The starting design is a nanobody that sits against the β-strands of its target, carbon monoxide dehydrogenase subunit G from a Trueperaceae bacterium, with CDR3 also reaching a nearby helix.

Target sequence: MKLNYDGQEQINADYDAVWAFINNPEKVAKCLPDVEKLEITGDKSFTAHVKVGVGPVRGRFKFDVGLEPDAENNKMNVNLRGGGLGTAIDLTAGANIAQQQEQTQLDWQGEAVVRGPAATVGARVLDRKARELITHVFAEVKRNIDEEQA

Starting nanobody: QVQLVESGGGLVQAGGSLRLSCTASGRTSDLRNVAWFRQAPGKERDRVSAIFLSSGSTWYHDSVKGRFTISRDNAKNTVYLQMNSLKPEDTAVYYCAARDRGGSVDASSYDYWGQGTQVTVSS

Predicted structure:
């Protein structure tokens, strides 16, 4: 099952603060919901073990995440691969980052491929869950950046 | 509450052009994204194009790239869809839709809808 998402976020910090935050895998990983275990696996990569549910499919999931900055084009690309309980998930995402006065704007998009039991719950259920996760991640990013500037 | 009103639909010969307009009113300051959807008979609503209101970044479905252009006039609170080189397969009801957050590209992620305007492309 292929799912597509896009959106726009306004972060109350300058470009350099946002860029530094999203390039730090440990800081980014802590913005994920319900992380049980986090392993930094490289300069721009980590593995996250999370407990998550989508309808009747609940349990532990393992994701390998890679951050692929393209500083020359003011872009951050993200790859996520993993799964759990017979479900496989592949995500590719990207964000264009631009300074707008005192704030930073992210225009993001992503494509997810879901295979196995979680795909059978249907796109509407997956979209509701994806919106919850996306909302949580960006709320945590904004909150942590605000705290660093205090 | 946001209200969206479309205009500009009609009948046109293949190869012709139309410009659709979508004017937003009400509490529009929180809107993040405006999109054009279309629905042909017997099919679901598909997102044709979208514009992110603060950056002006645009998105196009592959079937319309190079032929359709989405734009915004901030002073008039209006979004346009310029449709060039129209084909019979572009025949559909076109809807303006808006949302105040990110989400799927599907119609279900959009909260505000116009009533739709018919576009008919004859050969």
């Amino acid at each position: 099952m292929k799912l597509n998402y896009d959106g726009q976020e306004q972060i109350n910090a300058d470009y350099d603060a946002v860029w530094a935050f999203i390039n730090n895998p440990e800081k980014v990983a802590k913005c994920l919901p319900d992380v049980e275990k986090l392993e930094i696996t490289g300069d721009k990569s980590f593995t996250a073990h999370v407990k998550v549910g989508v309808g009747p499919v609940r349990g532990r999931f393992k994701f390998d995440v890679g951050l692929e900055p393209d500083a020359e084009n003011n872009k951050m690309n993200v790859n996520l691969r993993g799964g759990g309980l017979g479900t496989a998930i592949d995500l590719t995402a990207g964000a264009n980052i631009a300074q707008q006065q005192e704030q930073t704007q992210l225009d993001w998009q992503g494509e997810a491929v879901v295979r196995g039991p979680a795909a059978t719950v249907g796109a509407r259920v997956l979209d509701r869950k994806a919106r919850e996760l996306i909302t949580h991640v960006f709320a945590e990013v904004k909150r942590n950046i605000d705290e660093e500037q205090a | 509450q946001v209200q969206l009103v479309e205009s500009g639909g009609g009948l046109v010969q293949a190869g012709g052009s139309l410009r659709l307009s979508c004017t937003a009113s009400g509490r529009t300051s929180d809107l993040r994204n405006v999109a054009w959807f279309r629905q042909a008979p017997g099919k679901e609503r598909d997102r044709v194009s979208a514009i992110f209101l603060s950056s002006g970044s645009t998105w196009y479905h592959d079937s319309v790239k190079g032929r359709f252009t989405i734009s915004r006039d901030n002073a008039k609170n209006t979004v346009y869809l310029q449709m060039n080189s129209l084909k019979p397969e572009d025949t559909a009801v076109y809807y303006c839709a808006a949302r105040d957050r990110g989400g799927s590209v599907d119609a279900s992620s959009y909260d505000y809808w116009g009533q739709g305007t018919q576009v008919t492309v004859s050969s």

All structures and binding outcomes here are predictions, with no experiment behind them. Numbering is sequential along each chain and follows no antibody scheme.

CDR3 pairs with a target strand through its main chain, G103 hydrogen bonding to target D6 and V105 to target N4. Between them, S104 rests against target Y5 and D127. Binder R99 and framework R47 both form salt bridges with target D6. In CDR2, F52 lies across target D6, G7 and Q8, while S54, S55 and S57 make hydrogen bonds around target Q8, Q105 and D107. Binder R101 and D106 sit near like charges, target R131 and D127 respectively.

The first candidate, G102→D + G103→L + S104→G, is predicted to underperform the starting design by a wide margin. It has no reliable pose, so I can only reason from the old contacts. The substitutions rewrite the stretch that pairs with target D6 and remove the side chain resting on target Y5, and either could matter.

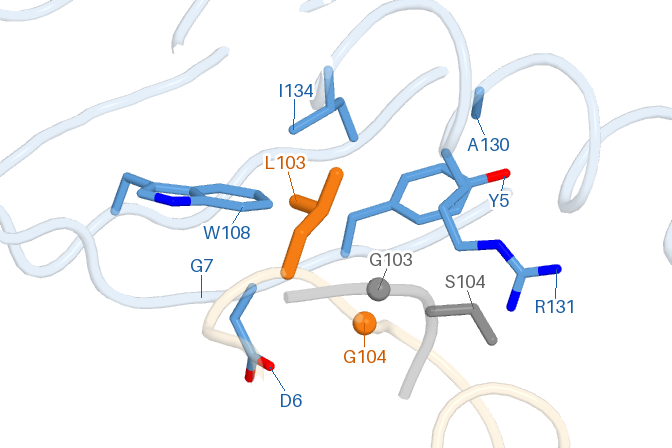
G103→L and S104→G are overlaid on the earlier pose near target Y5, D6 and W108, with old side chains gray, new ones orange and target residues blue. The close-ups each come from a single predicted structure, whose polar contacts are dashed; the discussion ignores those that don't recur across predictions.

Once R32→Y + R101→D + S104→L is made, the predicted interaction is weakened. Reversing the charge at binder 101 looks sensible beside target R131, and R32 in CDR1 only grazes target Q8. Still, the candidate cannot be placed with confidence, and any benefit of the reversal is inseparable from the other substitutions.

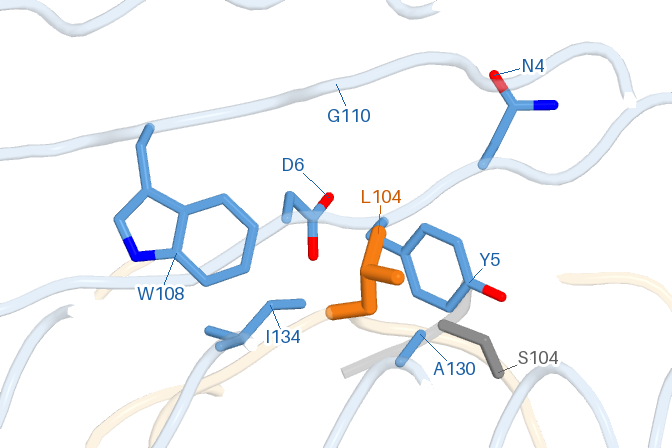
S104→L is overlaid on the earlier pose near target Y5, W108 and I134.

Under S54→H + R99→D + V105→W, the computed affinity drops sharply. No dependable pose emerges. I suspect the aspartate, which replaces a salt bridge to target D6 with a like charge, but tryptophan also adds considerable bulk beside target N4, and histidine may disturb the bond to target Q105.

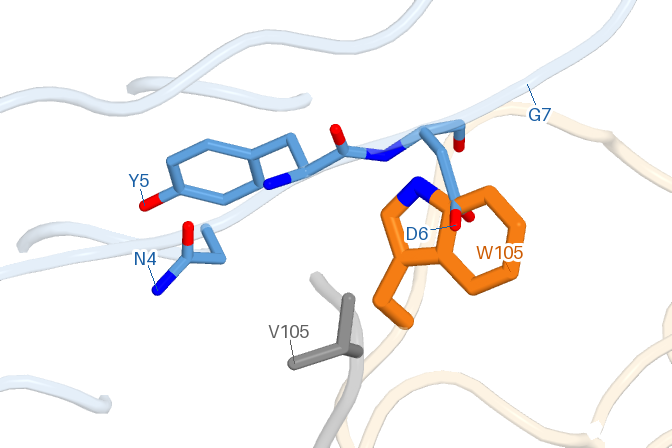
V105→W is shown on the earlier pose beside target N4, Y5 and D6.

S104→L alone is predicted to fall far short of the starting design. The serine lies against target Y5 and D127, and with leucine the binder finds no convincing placement. A branched, nonpolar side chain may be a poor neighbour for that carboxylate.

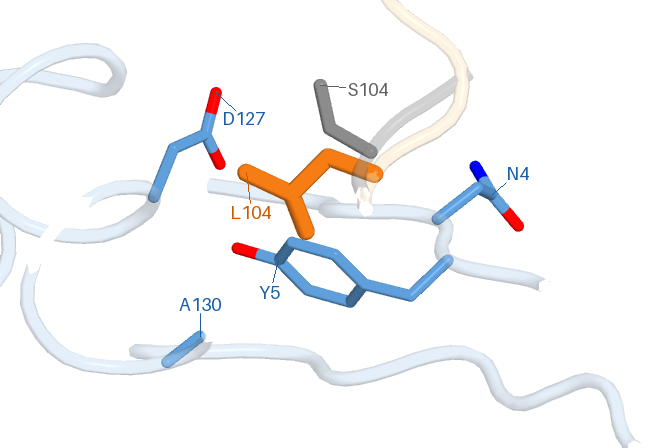
S104→L is shown on the earlier pose with target Y5, D127 and A130.

Once S57→T + G102→P + S104→R is made, the modelled interaction is strengthened, and this becomes the best design so far. Binder T57 keeps the hydrogen bond to target D107 and adds packing against it. Where glycine barely reached the surface, P102 rests on target G7 and W108, and its ring probably stiffens the loop. R104 retains the serine's contacts and adds a salt bridge to target D127, which leucine cannot offer.

The close like-charge pairs also disappear, although binder S55 loses its bond to target Q8. Because the substitutions arrive together, the credit belongs to the set.

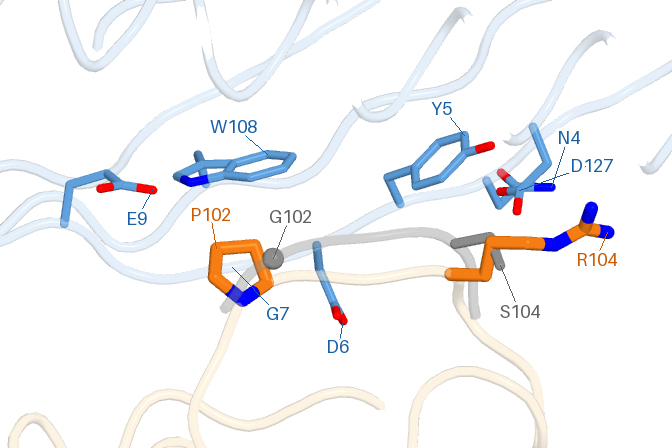
S104→R and G102→P are shown with target Y5, G7, W108 and D127.

Under F52→Y, the predicted affinity moves downward from this new best. The added hydroxyl bonds to target D6, and binder S55 gains a bond to target Q105, but the ring loses contact with target G7. Glycine leaves its backbone exposed to a flat ring, and that fit may be worth more than another bond to an aspartate that already has partners.

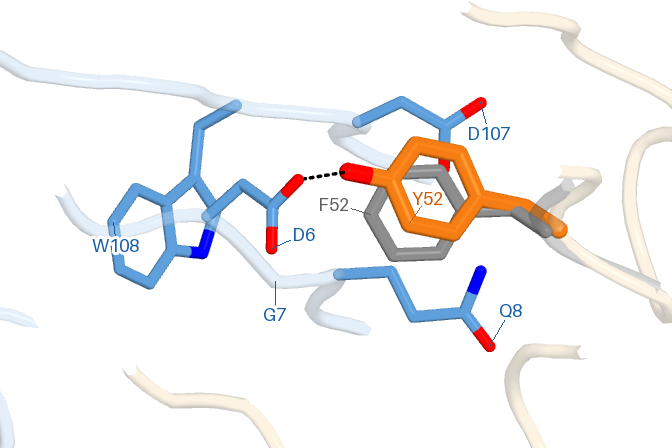
F52→Y is shown with target D6, G7, Q8 and D107.

The candidate carrying V105→F is predicted to do much worse than the best design so far. Valine fits against target N4, Y5 and D6 while its backbone pairs with N4. Phenylalanine gives no trustworthy pose, perhaps because so large a ring interferes with that pairing.

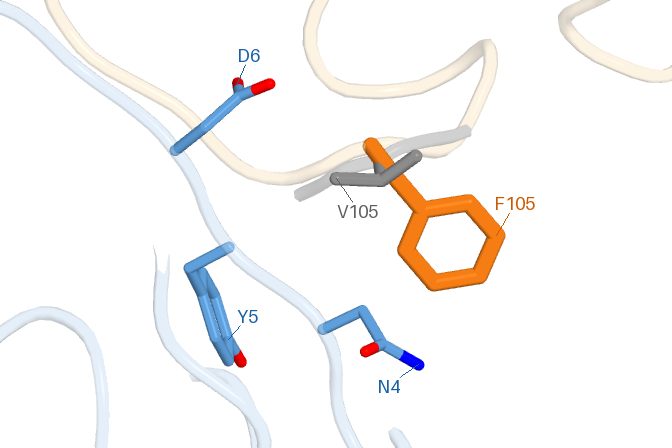
V105→F is overlaid on the earlier pose beside target N4, Y5 and D6.

Once P102→R + R104→Y is made, the computed interaction is badly undermined. The pair gives up both the proline against target W108 and the positive charge beside target D127. Arginine elsewhere in the loop apparently does not compensate, though the pose is too uncertain to say where it goes.

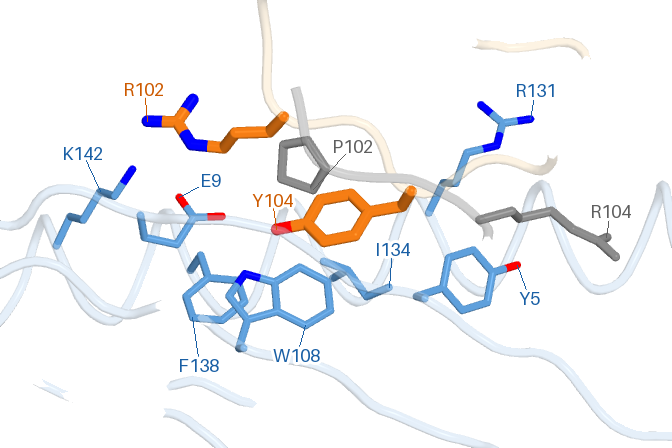
R104→Y and P102→R are laid onto the earlier pose near target Y5, E9, W108 and R131.

Under N33→Q, the predicted affinity moves upward, and the substitution is carried forward. The CDR1 asparagine makes no steady contact, whereas glutamine, one methylene longer, hydrogen bonds to target D6. The extra reach plausibly explains the gain, which comes even though binder V105 loses its packing against that aspartate.

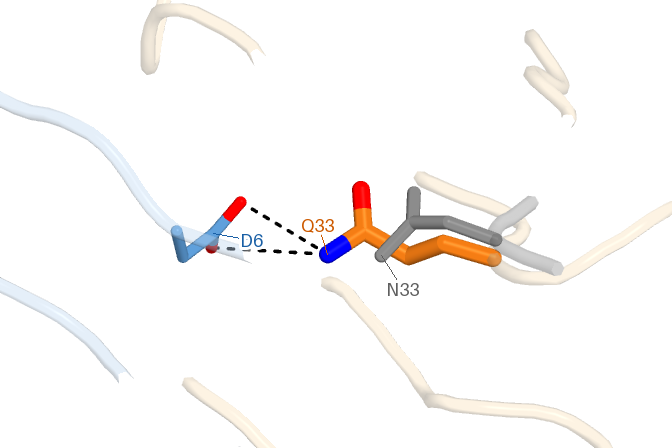
N33→Q is shown with target D6.

Against the design with Q33, R104→G + V105→S is predicted to underperform severely. R104 by now packs against target Y5 and D127 without a steady salt bridge, and V105 against target N4 and Y5. The candidate has no settled pose. Glycine and serine offer much less surface and probably loosen the paired segment.

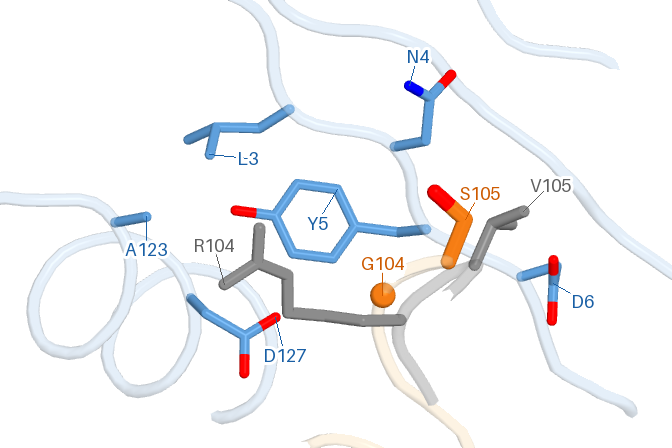
R104→G and V105→S are shown with target N4, Y5 and D127.

Once G103→S is made, the modelled interaction is greatly weakened and the placement becomes uncertain. The glycine bonds to target D6 through its backbone, which serine could do in principle. I infer that this position either lacks room for a side chain or needs backbone angles that favor glycine.

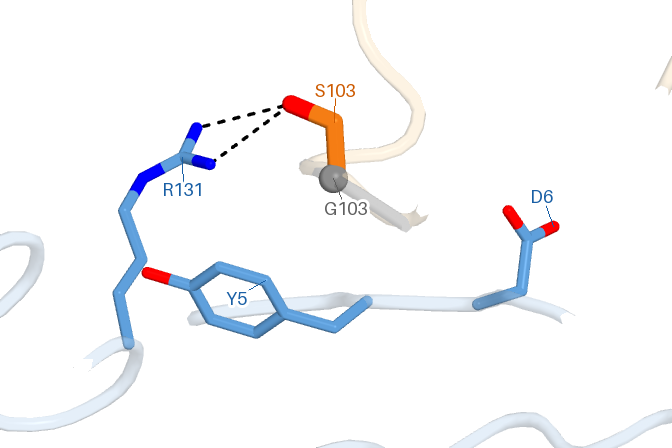
G103→S is shown with target Y5, D6 and R131.

Under F52→D + P102→L + G103→L, the expected affinity falls steeply. There is no reliable pose to inspect, but losing G103 may be enough, given the serine result. The candidate also gives up the proline and replaces an aromatic ring with a negative charge near target D6 and D107.

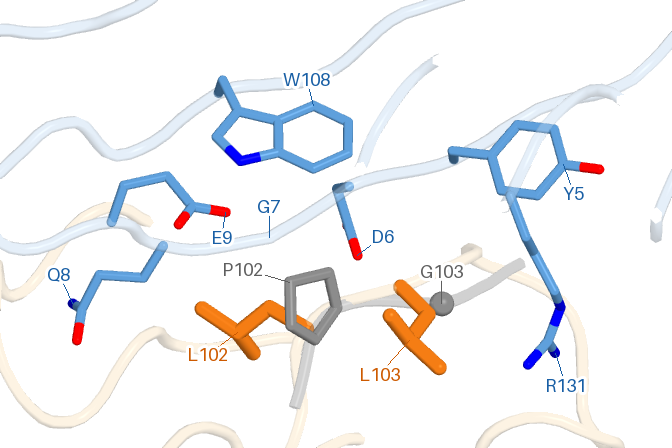
P102→L and G103→L are overlaid on the earlier pose near target D6, G7 and W108.

The set Q33→K + S55→Y + V105→Y ranks far below the best design so far in predicted binding. It replaces side chains that hydrogen bond to target D6 and D107, and no clear pose results. Tyrosine at binder 105 echoes the earlier trouble with aromatics there, although its share is not isolated.

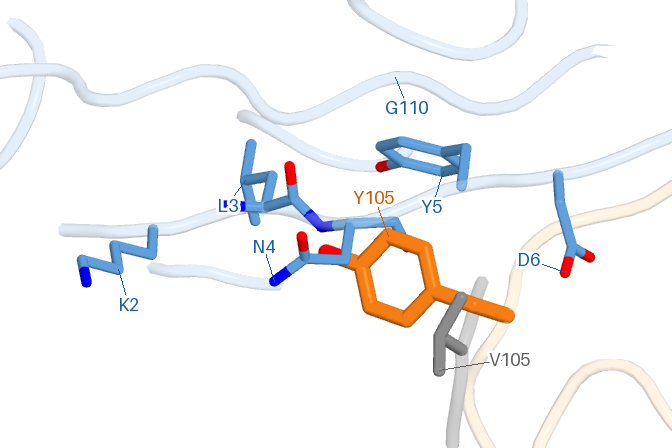
V105→Y is laid onto the earlier pose beside target N4, Y5 and D6.

Once R32→T + R99→S is made, the predicted interaction is much weaker, with no secure placement. Binder R32 only brushes target Q8, whereas R99 holds both the backbone and the carboxylate of target D6. Serine has neither that reach nor that charge, making position 99 the likelier cause.

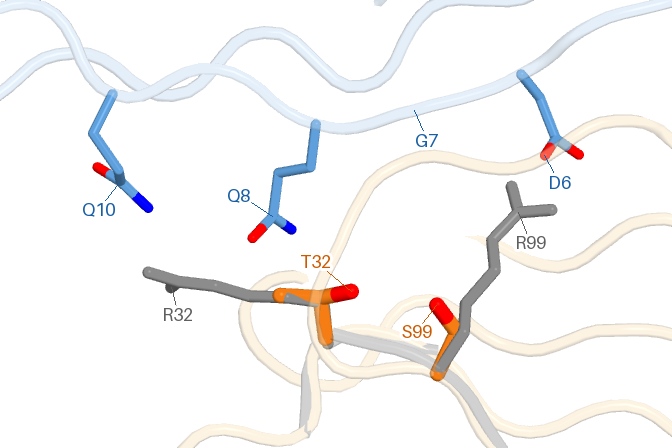
R99→S and R32→T are shown on the earlier pose with target D6, G7 and Q8.

Under R99→K + P102→G, the computed affinity moves far downward. Lysine keeps the salt bridge to target D6 but loses the hydrogen bond to its backbone, and glycine gives up the packing on target G7 and W108. New contacts elsewhere, including binder T57 on target N96 and binder W59 on target Q109, do not make up for it. Charge alone may be insufficient at 99, though the lost proline could equally be responsible.

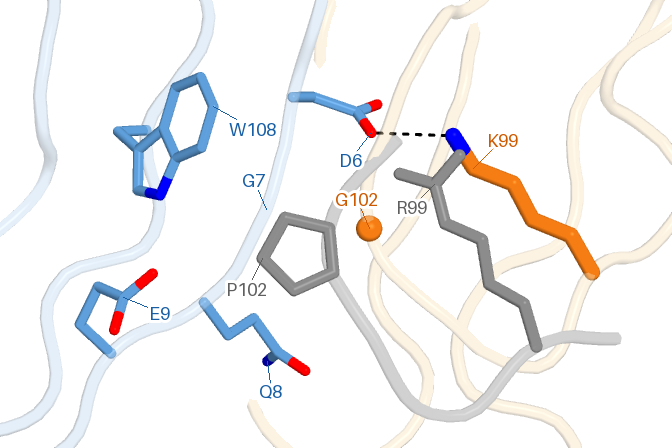
P102→G and R99→K are shown with target D6, G7 and W108.

The candidate with R104→Y + S109→N is predicted to trail the best design so far by a long way, and its pose is unresolved. Binder S109 hardly reaches target R131, so I lean toward the tyrosine as the cause. A rigid, neutral ring may fit against target Y5 and D127 less well than a flexible, positive arginine.

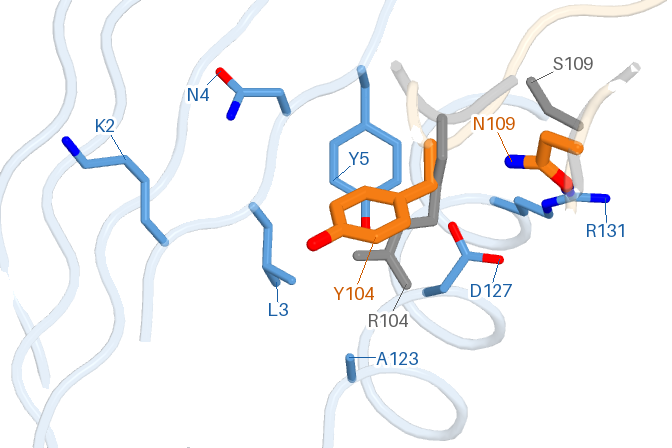
R104→Y and S109→N are shown with target Y5, D127 and R131.

Once F52→W + S55→A + R104→P is made, the modelled interaction is heavily undermined. Tryptophan trades packing on target G7 for a hydrogen bond to its backbone, recalling the tyrosine at 52. Alanine loses the bond to target D107, and proline touches target Y5 but no longer D127. Binder S54 also exchanges its bonds to target Q8 and Q105 for packing there and a bond to D107, so the loss has several possible sources.

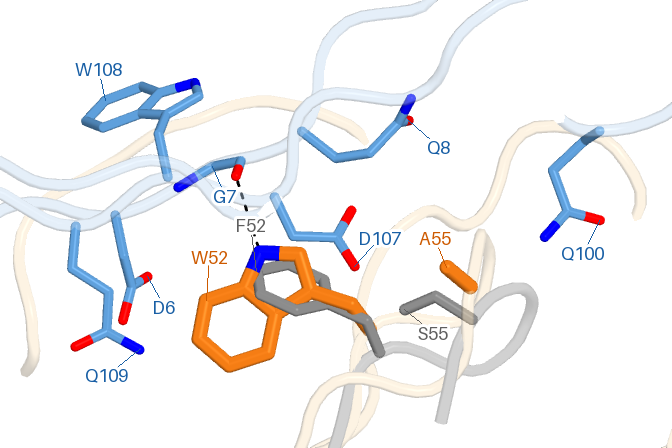
F52→W and S55→A are shown with target G7, Q8, Q100 and D107.

Under S55→T + V105→T, the predicted affinity rises, and both substitutions are kept. Binder T55 preserves the hydrogen bond to target D107 and adds packing on target Q105 and D107, although binder S54 loses its bond to that glutamine. Binder T105 keeps the backbone pairing with target N4 and extends its packing to target D6. Threonine has nearly valine's shape and likewise favors strands, which may explain why it fits where aromatics seem not to. Which substitution contributes more is unknown.

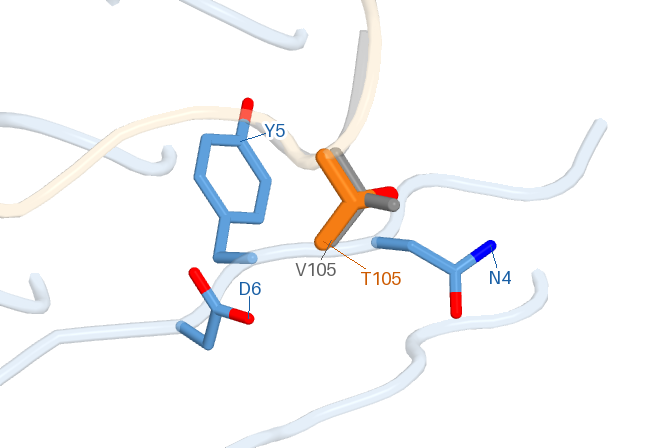
V105→T is shown with target N4, Y5 and D6.

That candidate is the best overall. It carries N33→Q + S55→T + S57→T + G102→P + S104→R + V105→T and is predicted to bind far better than the start, through a confidently modelled interface.

Final nanobody: QVQLVESGGGLVQAGGSLRLSCTASGRTSDLRQVAWFRQAPGKERDRVSAIFLSTGTTWYHDSVKGRFTISRDNAKNTVYLQMNSLKPEDTAVYYCAARDRPGRTDASSYDYWGQGTQVTVSS

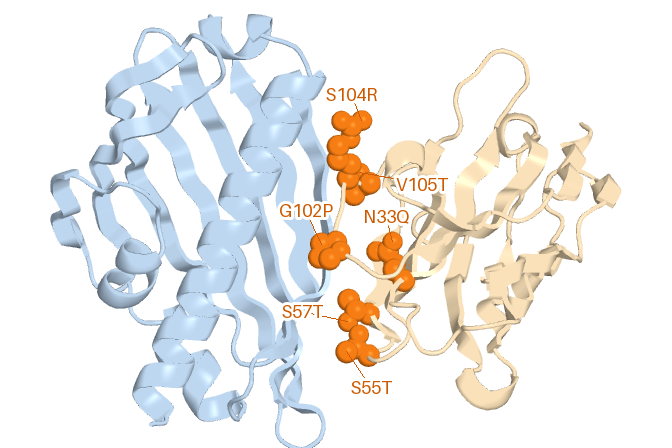
The final complex is shown with the target pale blue, the binder pale orange and side chains that differ from the start as orange spheres.

For this target, the predictions favor a CDR3 that pairs its backbone with target N4 and D6. That means glycine at binder 103 and a compact, β-branched residue at 105, together with proline at 102 against target G7 and W108 and arginine at 104 against target Y5 and D127. Target D6 is the polar centre, held by binder R47, R99 and Q33. In CDR2, the favored arrangement is phenylalanine at 52 over target G7, with small hydroxyl residues at 54, 55 and 57 and the threonines bonding to target D107.

The predictions argue against a side chain at binder 103, leucine at 104, aromatics at 105 and trading the packing of F52 for a hydrogen bond. With less certainty, since the evidence comes from combined substitutions, they also argue against replacing R99, P102 or R104.